The target was a YlxR domain-containing protein from Desulfobulbales.

Target sequence: MEPIRTCVACGRKGEKSALQRFVWGEDSPIRDTDGCAPGRGAYCCRDERCLERFAGQRKKWKRVFRL

Starting nanobody, numbered sequentially along the chain: EVQLQASGGGLVQAGGSLRLSCAASGRIGRILISAWFRQAPGKEREFVTAINWRDGSTSYTDSVKGRFTISRDNAKNTVYLEMNSLKPEDTAVYYCATLVIEPGPYGGQPELNNYWGQGTQVTVSS

Co-folded model of the target and the binder:
Amino acid sequence: MEPIRTCVACGRKGEKSALQRFVWGEDSPIRDTDGCAPGRGAYCCRDERCLERFAGQRKKWKRVFRL
Amino acid sequence: EVQLQASGGGLVQAGGSLRLSCAASGRIGRILISAWFRQAPGKEREFVTAINWRDGSTSYTDSVKGRFTISRDNAKNTVYLEMNSLKPEDTAVYYCATLVIEPGPYGGQPELNNYWGQGTQVTVSS
Repeated sequence: MEPIRTCVACGRKGEKSALQRFVWGEDSPIRDTDGCAPGRGAYCCRDERCLERFAGQRKKWKRVFRL
Repeated sequence: EVQLQASGGGLVQAGGSLRLSCAASGRIGRILISAWFRQAPGKEREFVTAINWRDGSTSYTDSVKGRFTISRDNAKNTVYLEMNSLKPEDTAVYYCATLVIEPGPYGGQPELNNYWGQGTQVTVSS
């Protein structure tokens, strides 16, 4: 059974594979295509509204990634 | 694939102005955020400014507020950085970066990807 994760944009829960995973790069979130990148992951629905909200909320990135 | 080309750098005296451009080309999805970063010799890359393409809202690091202006041209997929009242401490390589929504593989669900340009040198002499 896959772990459950929460979309950082809308708060919905889903299986890890149903969401898009991001890790912190040097200056911005970076998509973790393979799900293997080390570090704290943030997850977002594969939905344009959620992705747009996540991308536009730079201030929240520090909280999401514990920077 | 998206390619970013930054240009407009050069040598200018303190107090002068420059305008940088960052043009996106290739198979461009929908651009959401464009930003400028800079890296001075011997220092880590730092955030300078960003613009949200949907609503035009901007953010600036404190040291450039009132002197730098970011803007975009939706028709040309280009973002600009107008730099005024330049100081020697603004000397750096300036990089543009862009967050884009693209279709996933085989026309799948949307994905958010980031792309970087190679940078353009800005040198401000005293």

All structures and binding effects described here were predicted by computation and were not measured experimentally.

The L32F/R54V/P110I mutant, with an edit in each CDR, underperformed the starting nanobody in silico. Neither could be placed reliably on the target, so contacts offered no explanation, and the starting sequence remained the baseline.

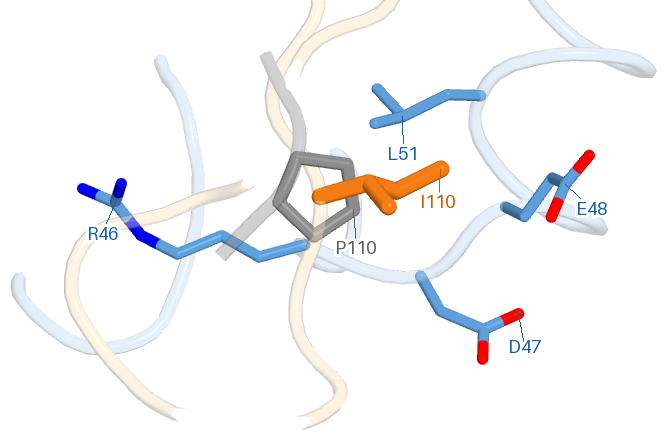
P110I near target R46, D47, E48 and L51, with the old side chain in gray, the new one in orange and target residues in blue. Throughout, dashed lines are the polar contacts of just the one model drawn; some don't hold up in repeat predictions, and the text doesn't count them.

N52G/L99V/Q109W/P110W was predicted to bind more weakly than the baseline. It placed adjacent tryptophans in CDR3, but the added aromatic surface produced no well-defined complex.

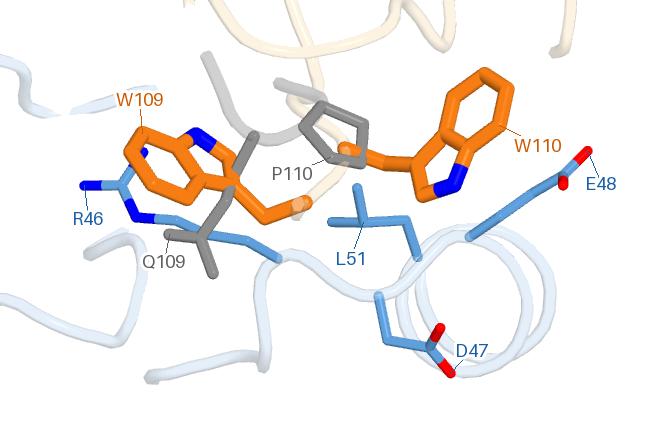
P110W and Q109W with target R46, D47, E48 and L51.

Computed binding went down with R30G/N52H/I101L/E111V. This mutant gave up a positive charge in CDR1 and a negative one in CDR3, and its position on the target was also unresolved.

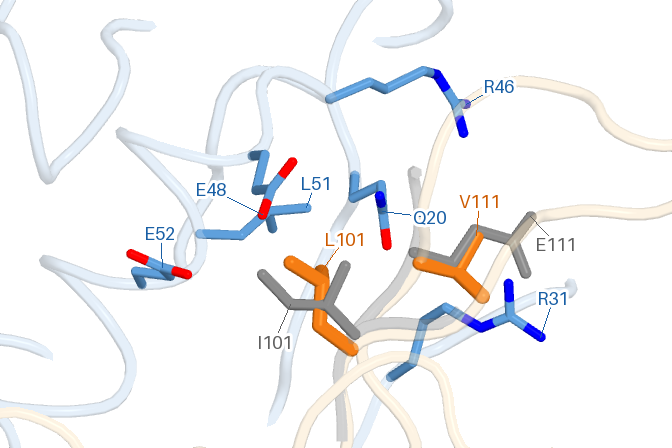
E111V and I101L with target Q20, R31, R46, E48 and L51.

N52Q/I101Y/N114H was predicted to weaken binding. All three side chains grew, one in CDR2 and two in CDR3, but no dependable model showed what they touched.

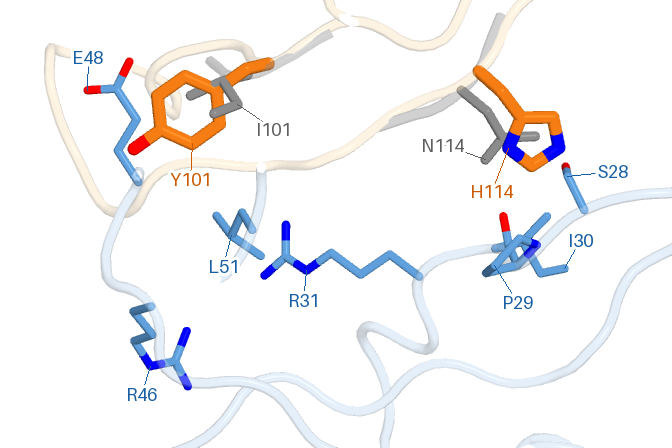
I101Y and N114H with target I30, R31, E48 and L51.

I101Y/L112M, confined to CDR3, underperformed in silico. Exchanging branched aliphatic residues for an aromatic ring and a flexible thioether left the binding mode uncertain, and the starting sequence was kept.

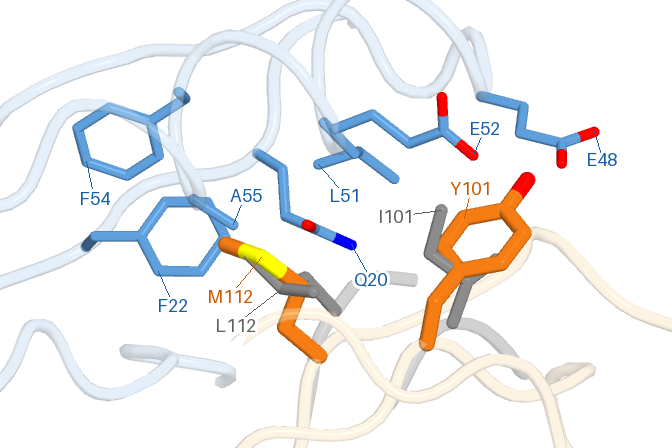
L112M and I101Y with target F22, E48, L51 and F54.

P110Y/N114G was predicted to stabilize the complex and became the baseline. The nanobody now took up a defined position. In CDR3, Y110 lay against target E48 and formed a main-chain hydrogen bond with the backbone of target R46, while G114 made no lasting contact. Replacing proline frees a backbone NH and relaxes the loop, which may have helped. That alone could not explain the result, because isoleucine and tryptophan at 110 had brought no gain alongside other edits.

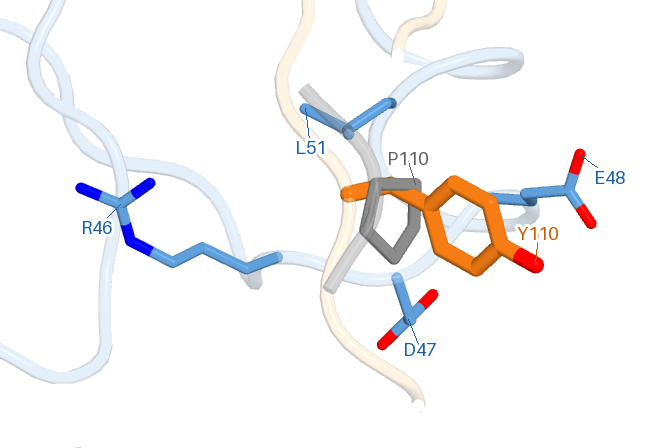
P110Y with target R46, D47, E48 and L51.

R30H/R54L/L112F/G114S was predicted to bind much more weakly, and the defined binding mode disappeared. In the baseline, binder R30 formed salt bridges with target E48 and E52 on an acidic helix, and binder R54 also paired with E52. Binder L112 sat against target F22, L51, F54 and A55, with its backbone hydrogen-bonded to target Q20. Lost charge pairing and crowding of this hydrophobic patch were both plausible causes.

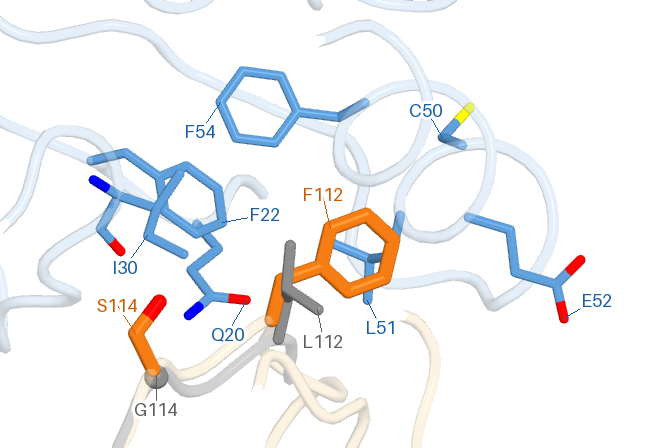
L112F and G114S laid onto the baseline pose, with target Q20, F22, I30, L51 and F54.

Computed binding fell sharply with R30G/L32V/L112P/N113A, which could not be positioned reliably. Binder L32 had rested on target E52, and N113 had only grazed target Q20 and D32. The likelier liabilities were glycine, which removed the R30 salt bridges, and proline, which lacks both the reach and the backbone NH of L112.

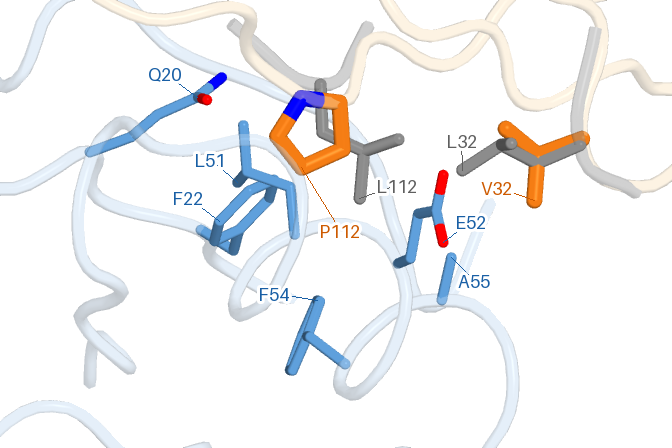
L112P and L32V laid onto the baseline pose, with target Q20, F22, L51, E52 and A55.

I33V/I101V/G108T/E111L was predicted to destabilize the complex severely, leaving no clear binding mode. The valines shortened binder I33, which had contacted target A55, and I101, which had contacted target E48 and L51. Binder G108 had brushed target R46, and E111 had formed a salt bridge with that arginine. Leucine relieved the repulsion between E111 and nearby target D32 but sacrificed the bridge, possibly a poor trade.

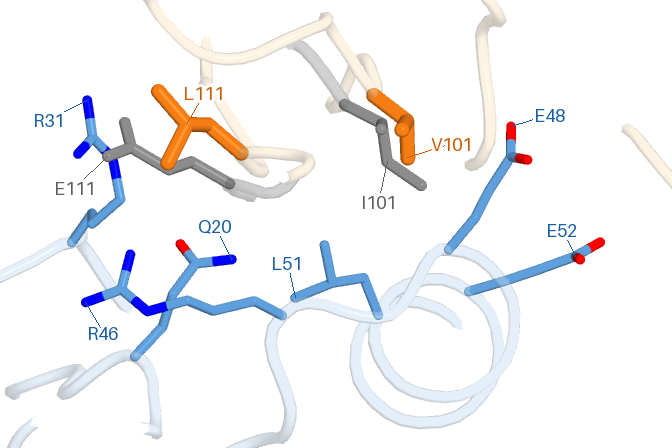
E111L and I101V with target R31, R46, E48 and L51.

L112H/N113S underperformed by a wide margin in silico and lost the defined interface. Since binder N113 had been peripheral, the probable cause was a polar imidazole replacing the leucine that covered target F22, L51, F54 and A55.

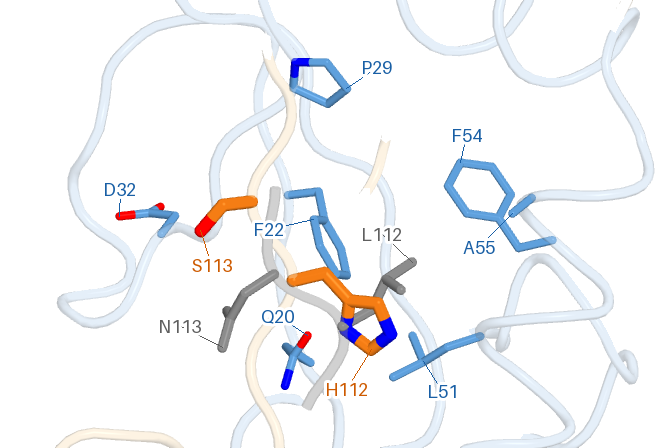
L112H and N113S with target Q20, F22, D32, L51, F54 and A55.

N52R/R54S/L99Y/G114Q was predicted to bind more tightly, and all four edits were carried forward. Binder Q114 reached target I30, on a strand that glycine had not engaged. Y99 lightly touched target S28 and P29, where leucine had skimmed target A55. In CDR2, R52 gained a marginal contact with target G56, while S54 gave up the salt bridge to target E52. That bridge was evidently dispensable here, perhaps offset by the longer CDR3 side chains.

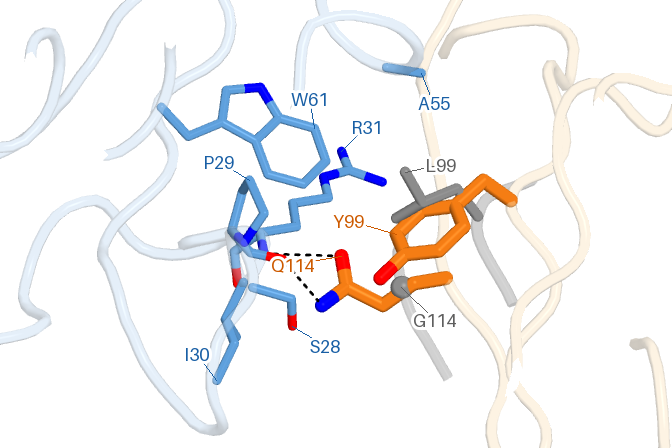
L99Y and G114Q with target S28, P29, I30, R31, A55 and W61.

The single edit I101L was predicted to strengthen binding and was retained. In the preceding baseline, isoleucine contacted only target E48, whereas leucine also reached target L51. Moving the branch one carbon outward apparently improved the fit against the helix without adding volume. The same edit had appeared in an earlier, unfavorable mutant, but there it accompanied the loss of binder R30 and E111 and lacked Y110.

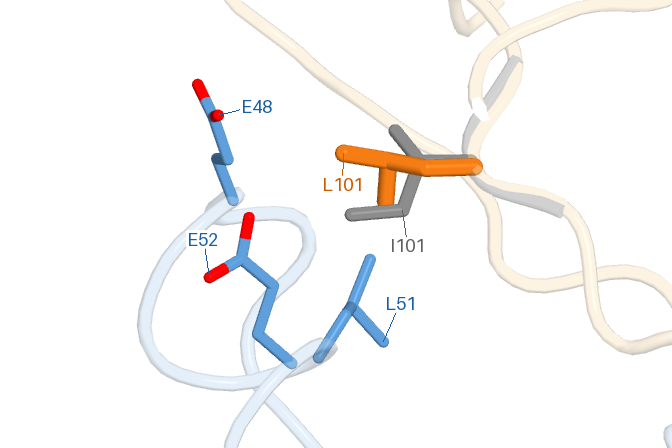
I101L with target E48, L51 and E52.

Computed binding dropped steeply with Y99W/L101R/Q114L, and no trustworthy complex remained. In the baseline, binder Y99 hydrogen-bonded to target S28, while Q114 lay along target I30 and R31 and hydrogen-bonded to the R31 backbone. Tryptophan lacks the hydroxyl, and leucine the amide, suited to those bonds. Arginine at 101 might have paired with target E48, but it also brought a charge beside hydrophobic target L51.

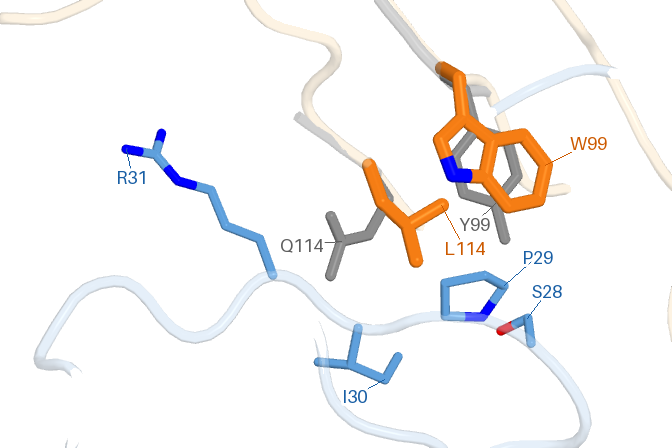
Y99W and Q114L laid onto the baseline pose, with target S28, P29, I30 and R31.

P105S/Y106T was predicted to weaken binding. Neither CDR3 position touched the target consistently before or after the edits. Elsewhere, binder Y99 lost its hydrogen bond to target S28, and Q114 lost its packing against target R31 while gaining a hydrogen bond to the backbone of target P29. The outward-facing residues may therefore have helped shape the loop.

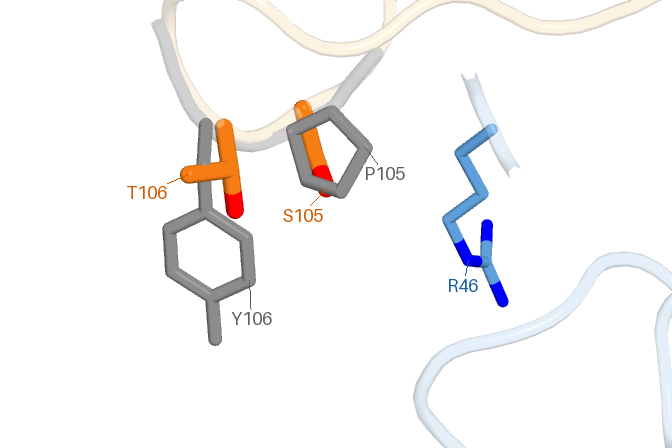
P105S and Y106T with target R46.

I33W/L101F/P105Q/E111R was predicted to bind far more weakly and had no settled orientation. Large rings replaced the aliphatic residues facing target A55, E48 and L51, which may have crowded the helix. Binder E111, by now paired with target R31, became a like charge that would be expected to repel it. Binder P105 had no direct contact to lose.

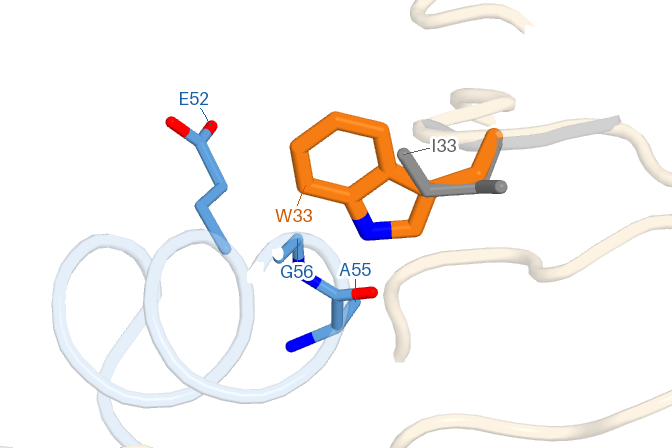
I33W laid onto the baseline pose, with target E52, A55 and G56.

L32P/G108P greatly underperformed the baseline in silico, and the placement became uncertain. Binder L32 had leaned on target E52, and G108 had scarcely reached target R46. The loss seemed too large for these modest contacts, suggesting that proline distorted CDR1, CDR3 or both.

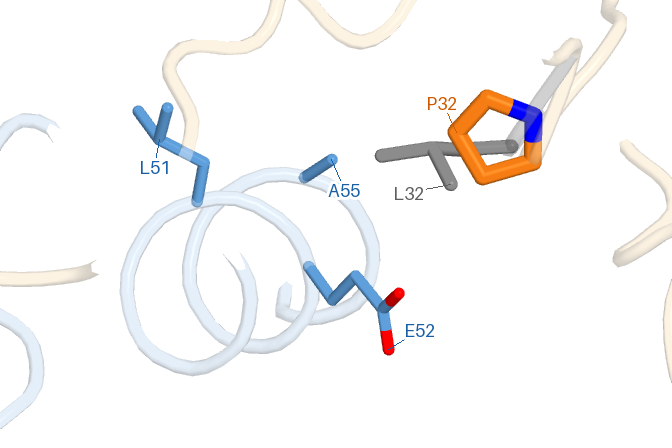
L32P laid onto the baseline pose, with target L51, E52 and A55.

P105T/L112R/Q114Y was predicted to destabilize the complex strongly, with no reliable interface left. Binder position 105 had been out of contact, but arginine introduced a charge where L112 met target F22, L51 and A55. Tyrosine also replaced the Q114 amide near the backbone of target R31. Every mutant that replaced L112 had fared worse, consistent with a preference for leucine, although none changed it alone.

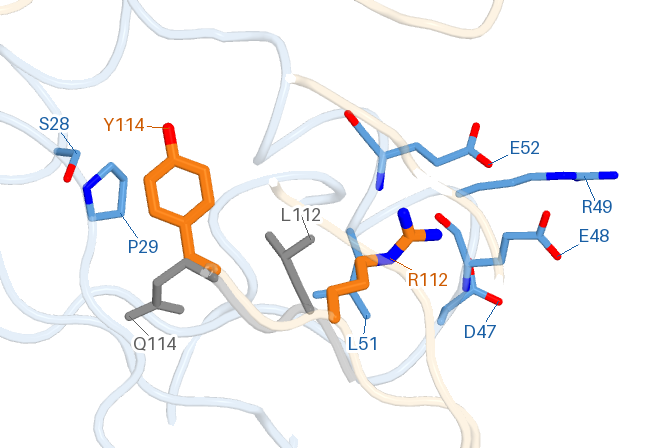
L112R and Q114Y laid onto the baseline pose, with target S28, P29, E48, L51 and E52.

Computed binding went up with L32V/I33V/G104L, which became the baseline. The smaller CDR1 side chains kept their contacts, V32 with target E52 and V33 with target A55, while L104 newly brushed target R46. Binder Y99 exchanged its hydrogen bond to target S28 for packing against target A55 and W61. In the framework, R45 gained a salt bridge to target D27, while F37 lost contact with target S28 and F47 lost a backbone hydrogen bond to target D27. The gain may have come from this reseating. Both valines had appeared in much weaker predicted binders, where the accompanying edits were probably responsible.

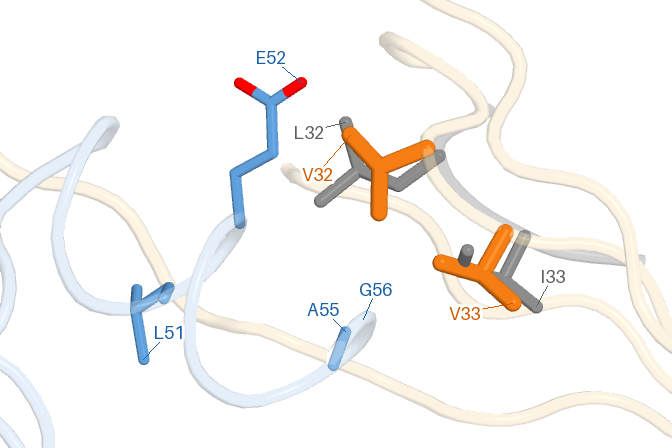
L32V and I33V with target L51, E52, A55 and G56.

R30P/S54P/L101S/L104I was predicted to weaken binding substantially, and the nanobody moved to a different position. P30 lost the salt bridges to target E48 and E52, and P54 contacted target E26 where serine had hydrogen-bonded to target E52. S101 left target E48 and L51 and only skimmed target I30, while the faint contact at 104 shifted from target R46 to R31. Removing several helix contacts at once probably released the earlier binding mode.

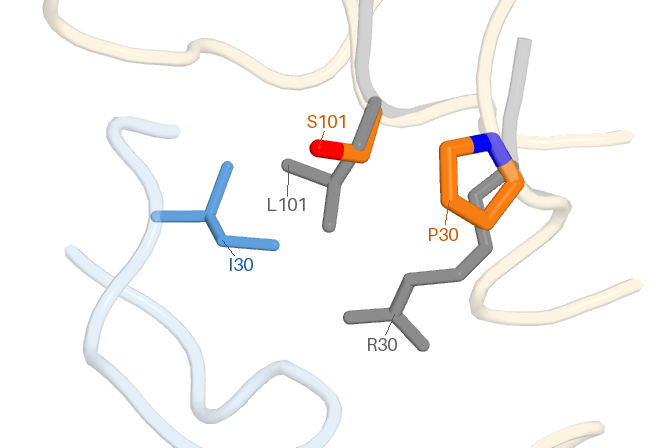
L101S and R30P with target I30, the baseline binder laid onto the mutant's pose.

The best design overall was the L32V/I33V/G104L mutant, which also carried N52R/R54S/L99Y/I101L/P110Y/N114Q relative to the start. It far outperformed the starting nanobody in silico, although its interface was modelled with only moderate confidence.

Final sequence: EVQLQASGGGLVQAGGSLRLSCAASGRIGRIVVSAWFRQAPGKEREFVTAIRWSDGSTSYTDSVKGRFTISRDNAKNTVYLEMNSLKPEDTAVYYCATYVLEPLPYGGQYELNQYWGQGTQVTVSS

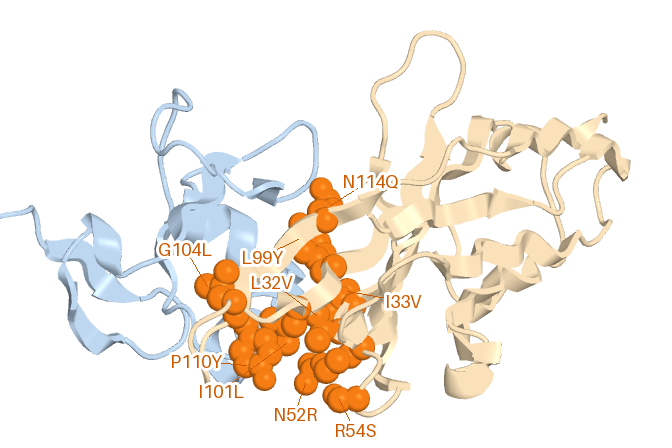
The whole final complex, with the target in pale blue, the binder in pale orange and side chains that differ from the start as orange spheres.

For this target, the predictions favored medium-sized aliphatic side chains against the helix: binder L112 on target F22, L51 and A55, L101 on target E48 and L51, and valines at 32 and 33 on target E52 and A55. They favored complementary charges around that core, with binder R30 opposite target E48 and E52, E111 opposite target R31, and framework R45 opposite target E26 and D27. Framework F37 and F47 supplied aromatic contact with target R58.

Polar groups completed the modelled interface. The backbone of binder Y110 bonded to target Q20 and R46, Y99 bonded to the backbone of target P29 while resting on target A55 and W61, and S54, N113 and Q114 bonded to target E52, R31 and S28, respectively. The predictions disfavored mutants that replaced L112, put aromatic, polar or charged residues at 101, removed the charge at 30 or 111, introduced prolines into the contacting loops, or altered P105 and Y106. Only I101L was tested alone, so the other preferences were inferred from combined edits.